The target is a Uma2 family endonuclease from Cylindrospermopsis raciborskii, possibly a single domain of it, and the binder is a 121-residue nanobody.

Target: ENNIPPQVVFEILSPGNNNTEMDKKKLFYLKHGVEEYYVYDPDKISLEVSIRENNSFKEIENFTTWTSPRLKIRFDMSQDELVIYYPDGSNTLVFLVYS

Starting nanobody: QVQLVESGGGLVQAGGSLRLSCAASGFTFGRAIMHWYRQAPGKEREWVAAIKIASGTTHYADSVKGRFTISRDNAKNTVYLQMNSLKPEDTAVYYCNVLYDASSRLMLAYWGQGTQVTVSA

Modelled complex:
């Protein structure tokens, strides 16, 4: 009640993350009410997008861009890096630190 | 725990002005990008404005440019939305939102509970 979890989580993979650890995190966020879970792999230049459908996450596939249903920001993978834009087309500047 | 508390909503005549406040706590304010969104009855929530707290850089939806100004007061951990030249179509619940850099590898988004703005003709 007083510890409302975030509705959107974005995570950047680090060296040493493995599939088992990531599967546990995904289940944890699903259990605690997260609606959108994003995982960016900076080594592979790939973005995994998981969107809540009832009691499970649906993975979104085959996209060059994806717009967050809740935040209305657009994830753009067309430039060999991840850039996130506001609906006015301006860069959020969130991930310039990570690239 | 993260809290976002909006205030300052109310009833105002078209052409009027209103100032919304969002008091934030539970995270490092300077590591955040703060936003205003709004949702009119029966419509999807739409993005209105953003401010990166560290730099003060701002962005606005086209529908509010020139009329609305987002600003911050770092001493009070508070973000404002100054709304001028209000129109009936600005009627909505206004929500504060944070995109918070919890660590170099983890970003989290939280929403406030909203404040009602009603603009009468």
């Amino acid at each position: 009640e007083n510890n409302i979890p975030p509705q959107v989580v974005f995570e950047i993979l680090s060296p040493g993350n493995n599939n088992t650890e990531m599967d546990k995190k995904k289940l944890f966020y699903l259990k605690h009410g997260v609606e959108e879970y994003y995982v960016y792999d900076p080594d592979k230049i790939s973005l995994e997008v998981s969107i809540r459908e009832n009691n499970s996450f649906k993975e979104i596939e085959n996209f060059t861009t994806w717009t967050s249903p809740r935040l209305k920001i657009r994830f753009d993978m067309s430039q060999d890096e991840l850039v996130i834009y506001y609906p006015d087309g301006s860069n959020t500047l969130v991930f310039l630190v990570y690239s | 725990q993260v809290q976002l508390v909006e205030s300052g909503g109310g009833l105002v005549q078209a052409g009027g002005s209103l100032r919304l406040s969002c008091a934030a706590s539970g995270f490092t304010f300077g590591r955040a990008i703060m936003h205003w969104y709004r949702q009119a009855p029966g419509k999807e929530r739409e993005w209105v404005a953003a401010i990166k707290i560290a730099s003060g850089t701002t962005h606005y939806a086209d529908s509010v440019k020139g009329r609305f100004t987002i600003s911050r007061d770092n001493a009070k951990n508070t973000v404002y939305l100054q709304m001028n030249s209000l129109k009936p179509e600005d009627t909505a619940v206004y929500y504060c939102n944070v995109l918070y850099d919890a660590s170099s590898r983890l970003m989290l988004a939280y929403w406030g509970q909203g404040t009602q703005v009603t603009v009468s003709a």

Numbering is sequential along each chain rather than by an antibody scheme. The site comprises the target's Q7–I12 strand and its flanking loops, the area around L71 and K72, and a C-terminal stretch from Y86 onward. At the start, binder CDR3 pairs with the strand through backbone hydrogen bonds, while binder H35, W47, A50 and H59 surround target Y86. All structures and outcomes are computed predictions, evaluated at the interface, rather than measurements. Each mutant is built on and compared with the template, the best design so far.

The first mutant is S104P+L108F, in CDR3, where S104 grazes target I12 and L108 rests on target P6 and V9. Should the pair be adopted, the target is predicted to be held more tightly, and the mutant becomes the template. P104 makes no stable contact, while F108 adds target Y29. The larger ring and a stiffer loop could both contribute.

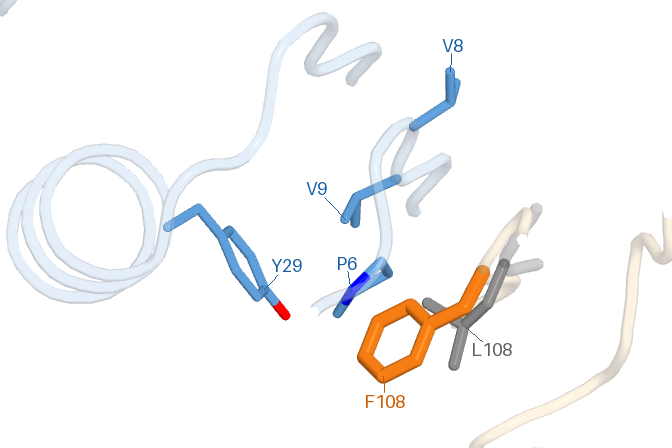
L108F beside target P6, V8, V9 and Y29, with the old side chain gray, the new one orange and target residues blue. These views use one predicted model apiece and draw its polar contacts as dashes; the discussion ignores those that don't recur across predictions.

In H35R+F108S+Y110V, CDR1 H35 gives up a hydrogen bond and packing with target Y86, and CDR3 loses rings lying on target P5, P6, V9 and Y29. What this does to predicted binding is reduce it greatly, so the template stays. No reliable pose emerges; burying a charge while stripping away aromatic surface is a plausible cause.

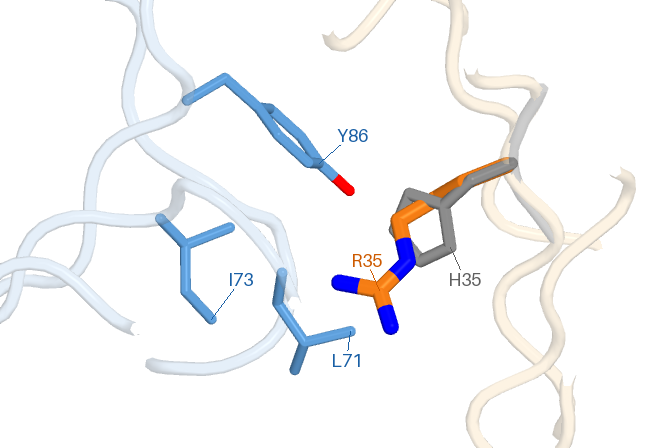
H35R, overlaid on the template's pose, near target L71, I73 and Y86.

T57L replaces a CDR2 threonine with no stable target contact. It is likely beneficial for binding, and is carried forward. L57 only brushes target L93, so a little extra hydrophobic cover may help, though so light a contact hardly explains the gain.

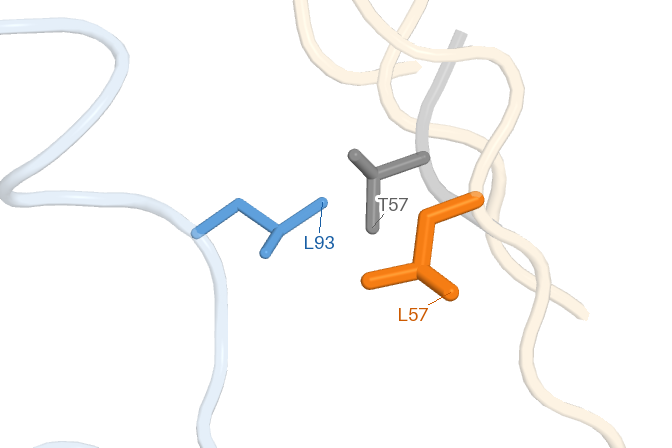
T57L beside target L93.

I33L+D101N+L106F changes CDR1 I33, which skims target Y86, L93 and V94; CDR3 D101, which has no stable contact; and CDR3 L106, which lies against target E11. Swapped into the template, the set severely impairs modelled binding and is dropped. F106 still meets E11, but binder R105, M107 and W111 lose packing on target I12, V94 and L71, respectively. The bulkier ring may unsettle the paired strand, though it is not tested alone.

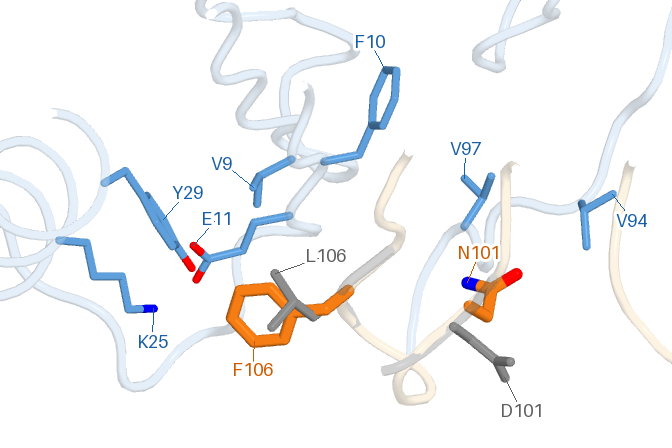
L106F and D101N with target V9, F10, E11, K25, Y29, V94 and V97.

L99D+R105K+L106I lies within CDR3. L99 grazes target V94, L106 touches target E11, and R105 pairs with the target I12 backbone while packing on I12, S14 and Y98. The combination sharply weakens predicted affinity and is not kept. With no dependable pose, the cause is uncertain, although a carboxylate would be costly in the nonpolar surroundings of position 99.

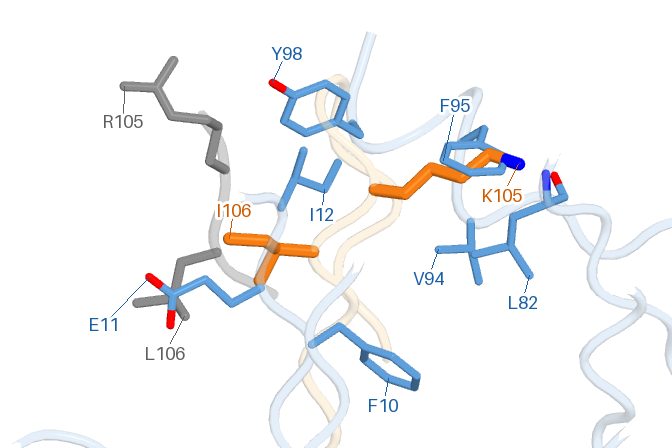
R105K and L106I, overlaid on the template's pose, with target F10, E11, I12, L82, V94, F95 and Y98.

A54S alters a CDR2 residue that has no lasting contact with the target. The binder is expected to bind about as before, and the template is unchanged. Serine makes no contact either, consistent with a position outside the interface.

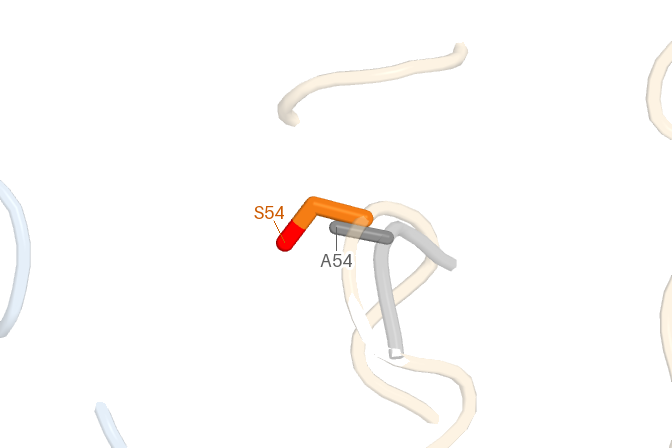
A54S, with no target residue near enough to draw.

D101L+A102P+S103T rewrites three CDR3 residues, none in stable contact with the target. With these substitutions the target is predicted to be held more tightly, and this becomes the template. L101 packs on target V94 and Y98, and all three backbones hydrogen-bond to Y98. Binder R31 also gains packing on Y98, K52 a bond to the target T92 backbone, and L99 packing on target L71. Exchanging a charge for leucine and restraining the loop with proline probably suit this hydrophobic stretch, but their shares cannot be separated.

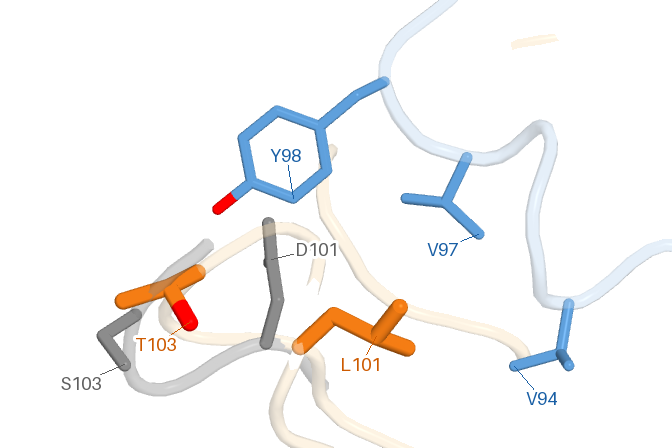
D101L and S103T with target V94, V97 and Y98.

R105G+F108I+Y110F acts along the paired CDR3 strand. R105 packs on target I12 and S14 and bonds to the I12 and L13 backbones; F108 covers target P6 and V9, and Y110 touches P6. The computed effect is a large reduction in binding, and the template stands. G105 retains only the backbone pairing and I108 loses V9, although F110 spreads over target I4, P5 and P6. Backbone pairing apparently needs side-chain support.

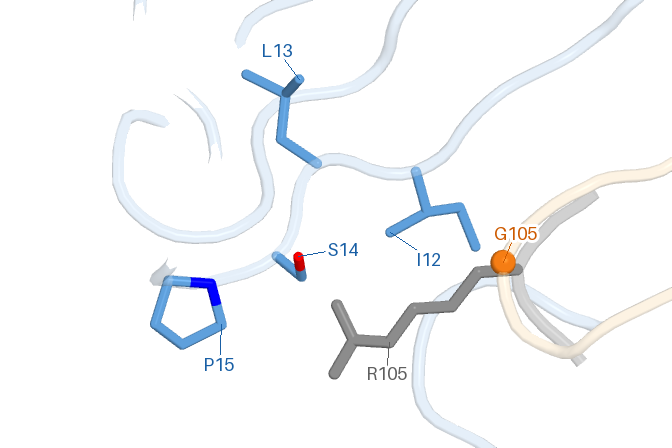
R105G with target I12, L13, S14 and P15.

A50L+P104D changes CDR2 A50, set against target Y86, and CDR3 P104, which now rests on target Y98. The pair is likely detrimental to binding and is set aside. L50 still touches Y86, but binder H59 loses its Y86 packing and its bond to target S90, while D104 merely grazes target I12. Crowding around Y86 and loss of the proline are both possible causes.

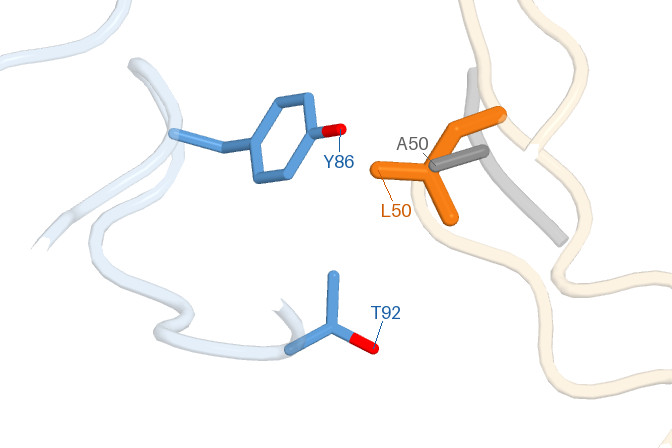
A50L with target Y86 and T92.

In I33L+L99Y, the original binder residues pack on target V94 and V97 (I33) and on target L71 (L99). The change leaves modelled binding essentially unaltered and is not adopted. L33 keeps both valines and Y99 adds target I73, but binder K52 loses its bond to target T92 and A109 its packing on target V8. Gains and losses may cancel.

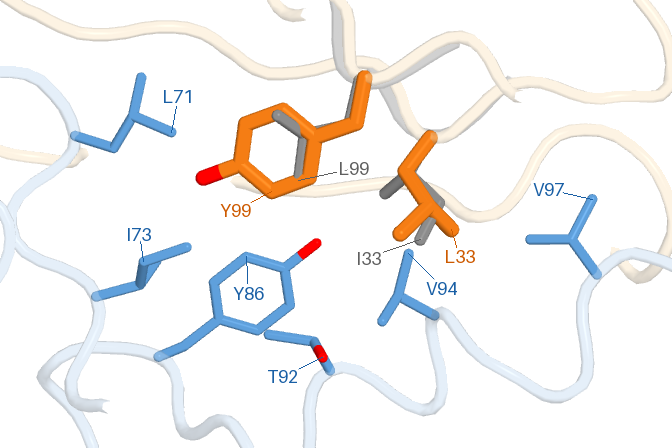
I33L and L99Y with target L71, I73, Y86, T92, V94 and V97.

A50H+N97S+L106P replaces binder A50, against target Y86; CDR3 N97, lightly touching target L71; and L106, against target E11. Predicted affinity weakens greatly, and the template is retained. No trustworthy pose is obtained. Proline may distort the paired strand, and histidine may crowd Y86.

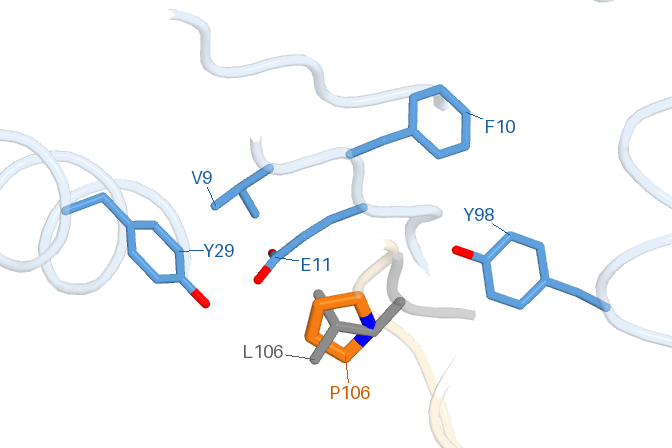
L106P with target V9, F10, E11, Y29 and Y98.

A109I enlarges a CDR3 residue that pairs with the backbone of target Q7 and V8 and packs on V8 and L71. The binder is now expected to bind far less readily, so alanine stays. I109 keeps those contacts, yet binder R31, I33 and H59 lose contacts with target Y98, V97 and S90, respectively. This single substitution suggests a tight space, where a branched side chain nudges the whole nanobody out of place.

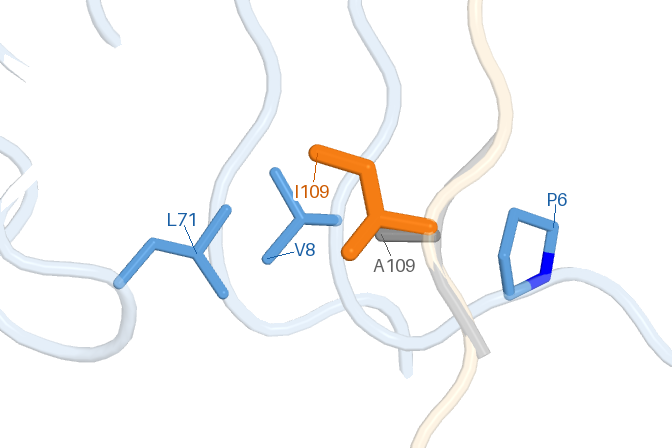
A109I with target P6, V8 and L71.

L101S+R105Y replaces binder L101, which engages target V94 and Y98, and R105, which spans target I12 to S14. Were it adopted, the target would be held more weakly in the prediction, so it is discarded. S101 has no stable contact, and Y105 keeps I12 and S14 but not the L13 bond. Binder R31 and I33 also release target Y98 and V97, suggesting that the leucine helps organize this patch.

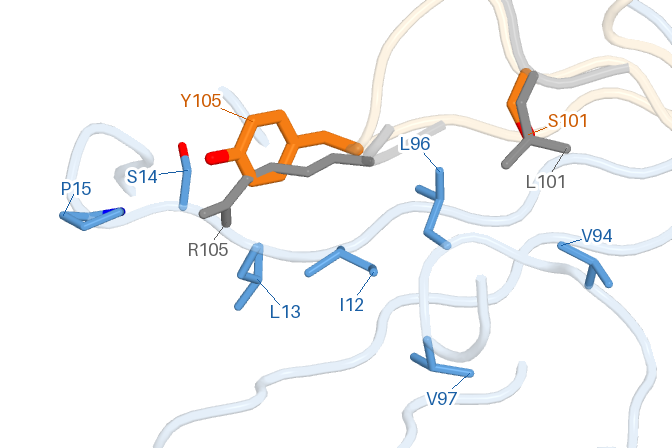
R105Y and L101S with target I12, L13, S14, P15, V94, L96 and V97.

L106R+Y110Q changes the CDR3 residues lying on target E11 and P6. Its effect is to reduce computed binding greatly, and the template remains. R106 forms a salt bridge with E11 and a hydrogen bond to target Y29, but sits near the like charge of target K25. Q110 trades P6 packing for a bond to the target I4 backbone. The new polar contacts seemingly fail to offset repulsion and lost packing.

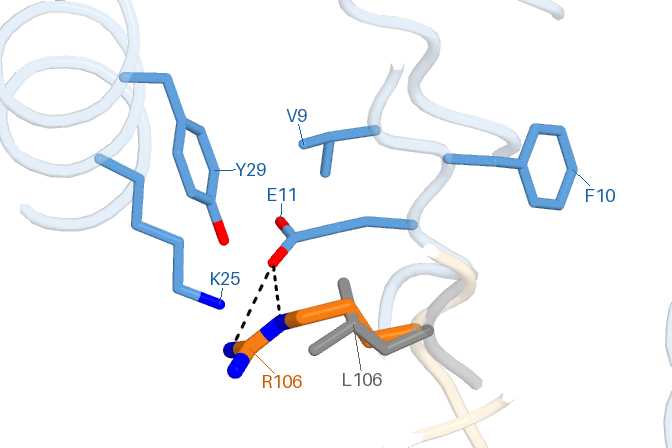
L106R with target V9, F10, E11, K25 and Y29.

H35Y+R105Y+M107V alters binder H35, bonded to target Y86; R105, along target I12 to S14; and M107, which pairs with target F10 and packs on F10 and V94. It is likely very detrimental to binding and is not carried forward. The pose shifts, the side-chain bonds to Y86 and L13 disappear, and V107 no longer reaches V94. Valine is probably too short and tyrosine too large at 35, though neither is isolated.

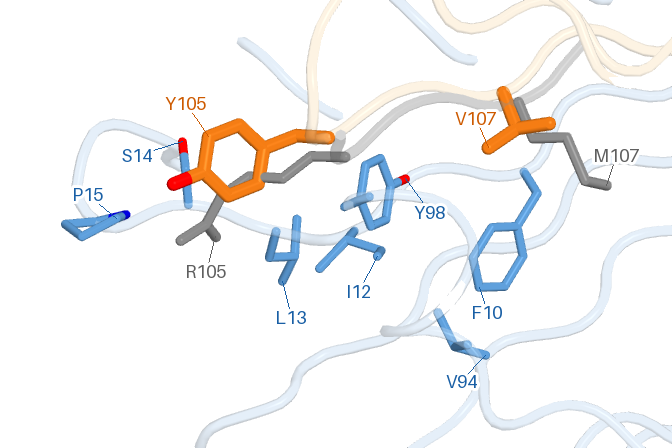
R105Y and M107V with target F10, I12, L13, S14, P15, V94 and Y98.

I33Y+M107W+F108Y changes binder residues that pack on target V94 and V97, F10 and V94, and P6 and V9, respectively. Placed in the template, it impairs predicted binding and is dropped. W107 reaches target V8, F10, L71, I73 and F75, Y108 adds target Y29, and Y33 exchanges V97 for target L93. However, binder R31 and L101 lose contacts with target Y98, so the added bulk may fill one region at another's expense.

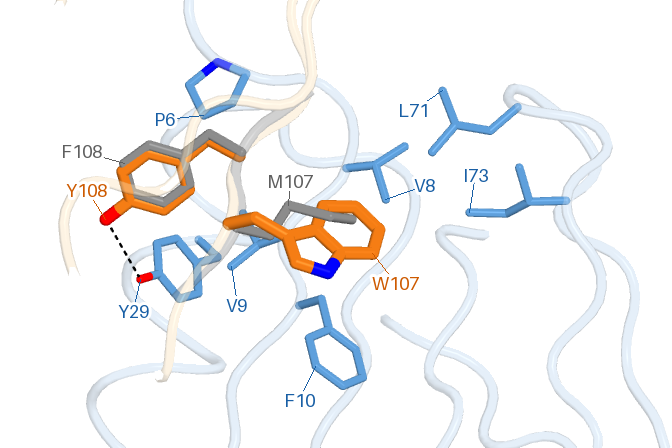
M107W and F108Y with target P6, V8, V9, F10, Y29, L71 and I73.

R31W+R105S removes two binder arginines: CDR1 R31, which bonds to and packs on target Y98, and R105, along target I12 to S14. Modelled affinity falls steeply, and the template is kept. W31 finds no stable contact, S105 loses S14 and L13, and binder I33 and M107 slip off target V97 and V94. Neither replacement appears to reproduce arginine's reach and hydrogen bonding.

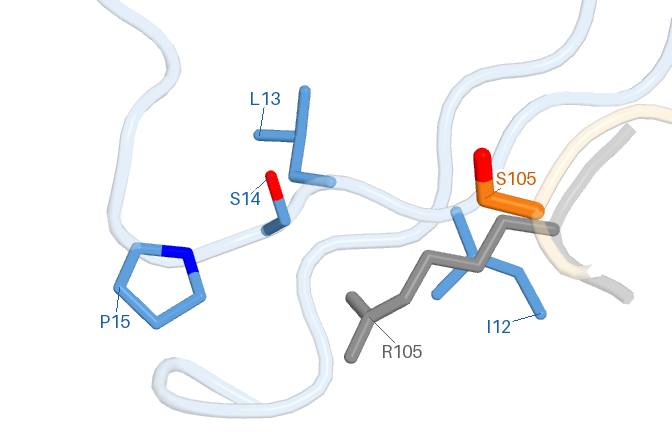
R105S with target I12, L13, S14 and P15.

The best design overall is T57L+D101L+A102P+S103T+S104P+L108F. It is predicted to bind far better than the starting nanobody, with a confidently modelled interface.

Final nanobody: QVQLVESGGGLVQAGGSLRLSCAASGFTFGRAIMHWYRQAPGKEREWVAAIKIASGLTHYADSVKGRFTISRDNAKNTVYLQMNSLKPEDTAVYYCNVLYLPTPRLMFAYWGQGTQVTVSA

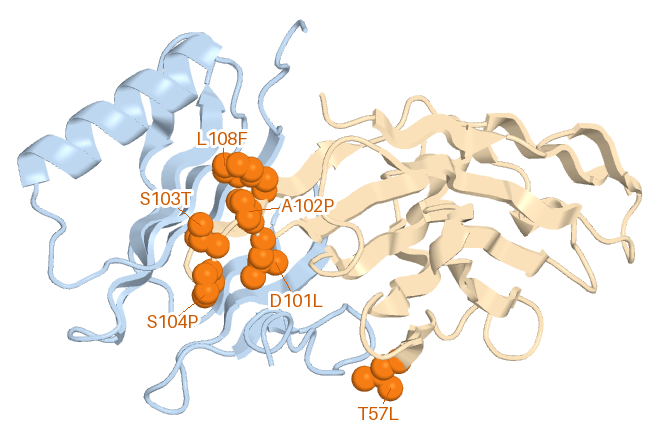
The final complex, with the target pale blue, the binder pale orange and side chains differing from the start as orange spheres.

The predictions favor a CDR3 that pairs with the target's Q7–I12 strand, with small alanine at binder position 109, long flexible methionine at 107, leucine at 106, and rings at 108 and 110 over target P6. Arginine is favored at 105, where it bonds to target L13. Apart from position 109, these preferences rest on combined substitutions. Target V94, V97 and Y98 appear to want hydrophobic cover from binder L101 and I33, a proline-rich loop presenting its backbone, and support from R31. Target Y86 suits binder H35, W47, H59 and a small residue at 50, while framework Y37 and E44 hold target L71 and K72. Leucine is favored at binder 57, and position 54 tolerates serine. The predictions argue against bulk at 109 and, less directly, against crowding Y86, placing charges in nonpolar surroundings, or adding local contacts that cost the hold on target Y98.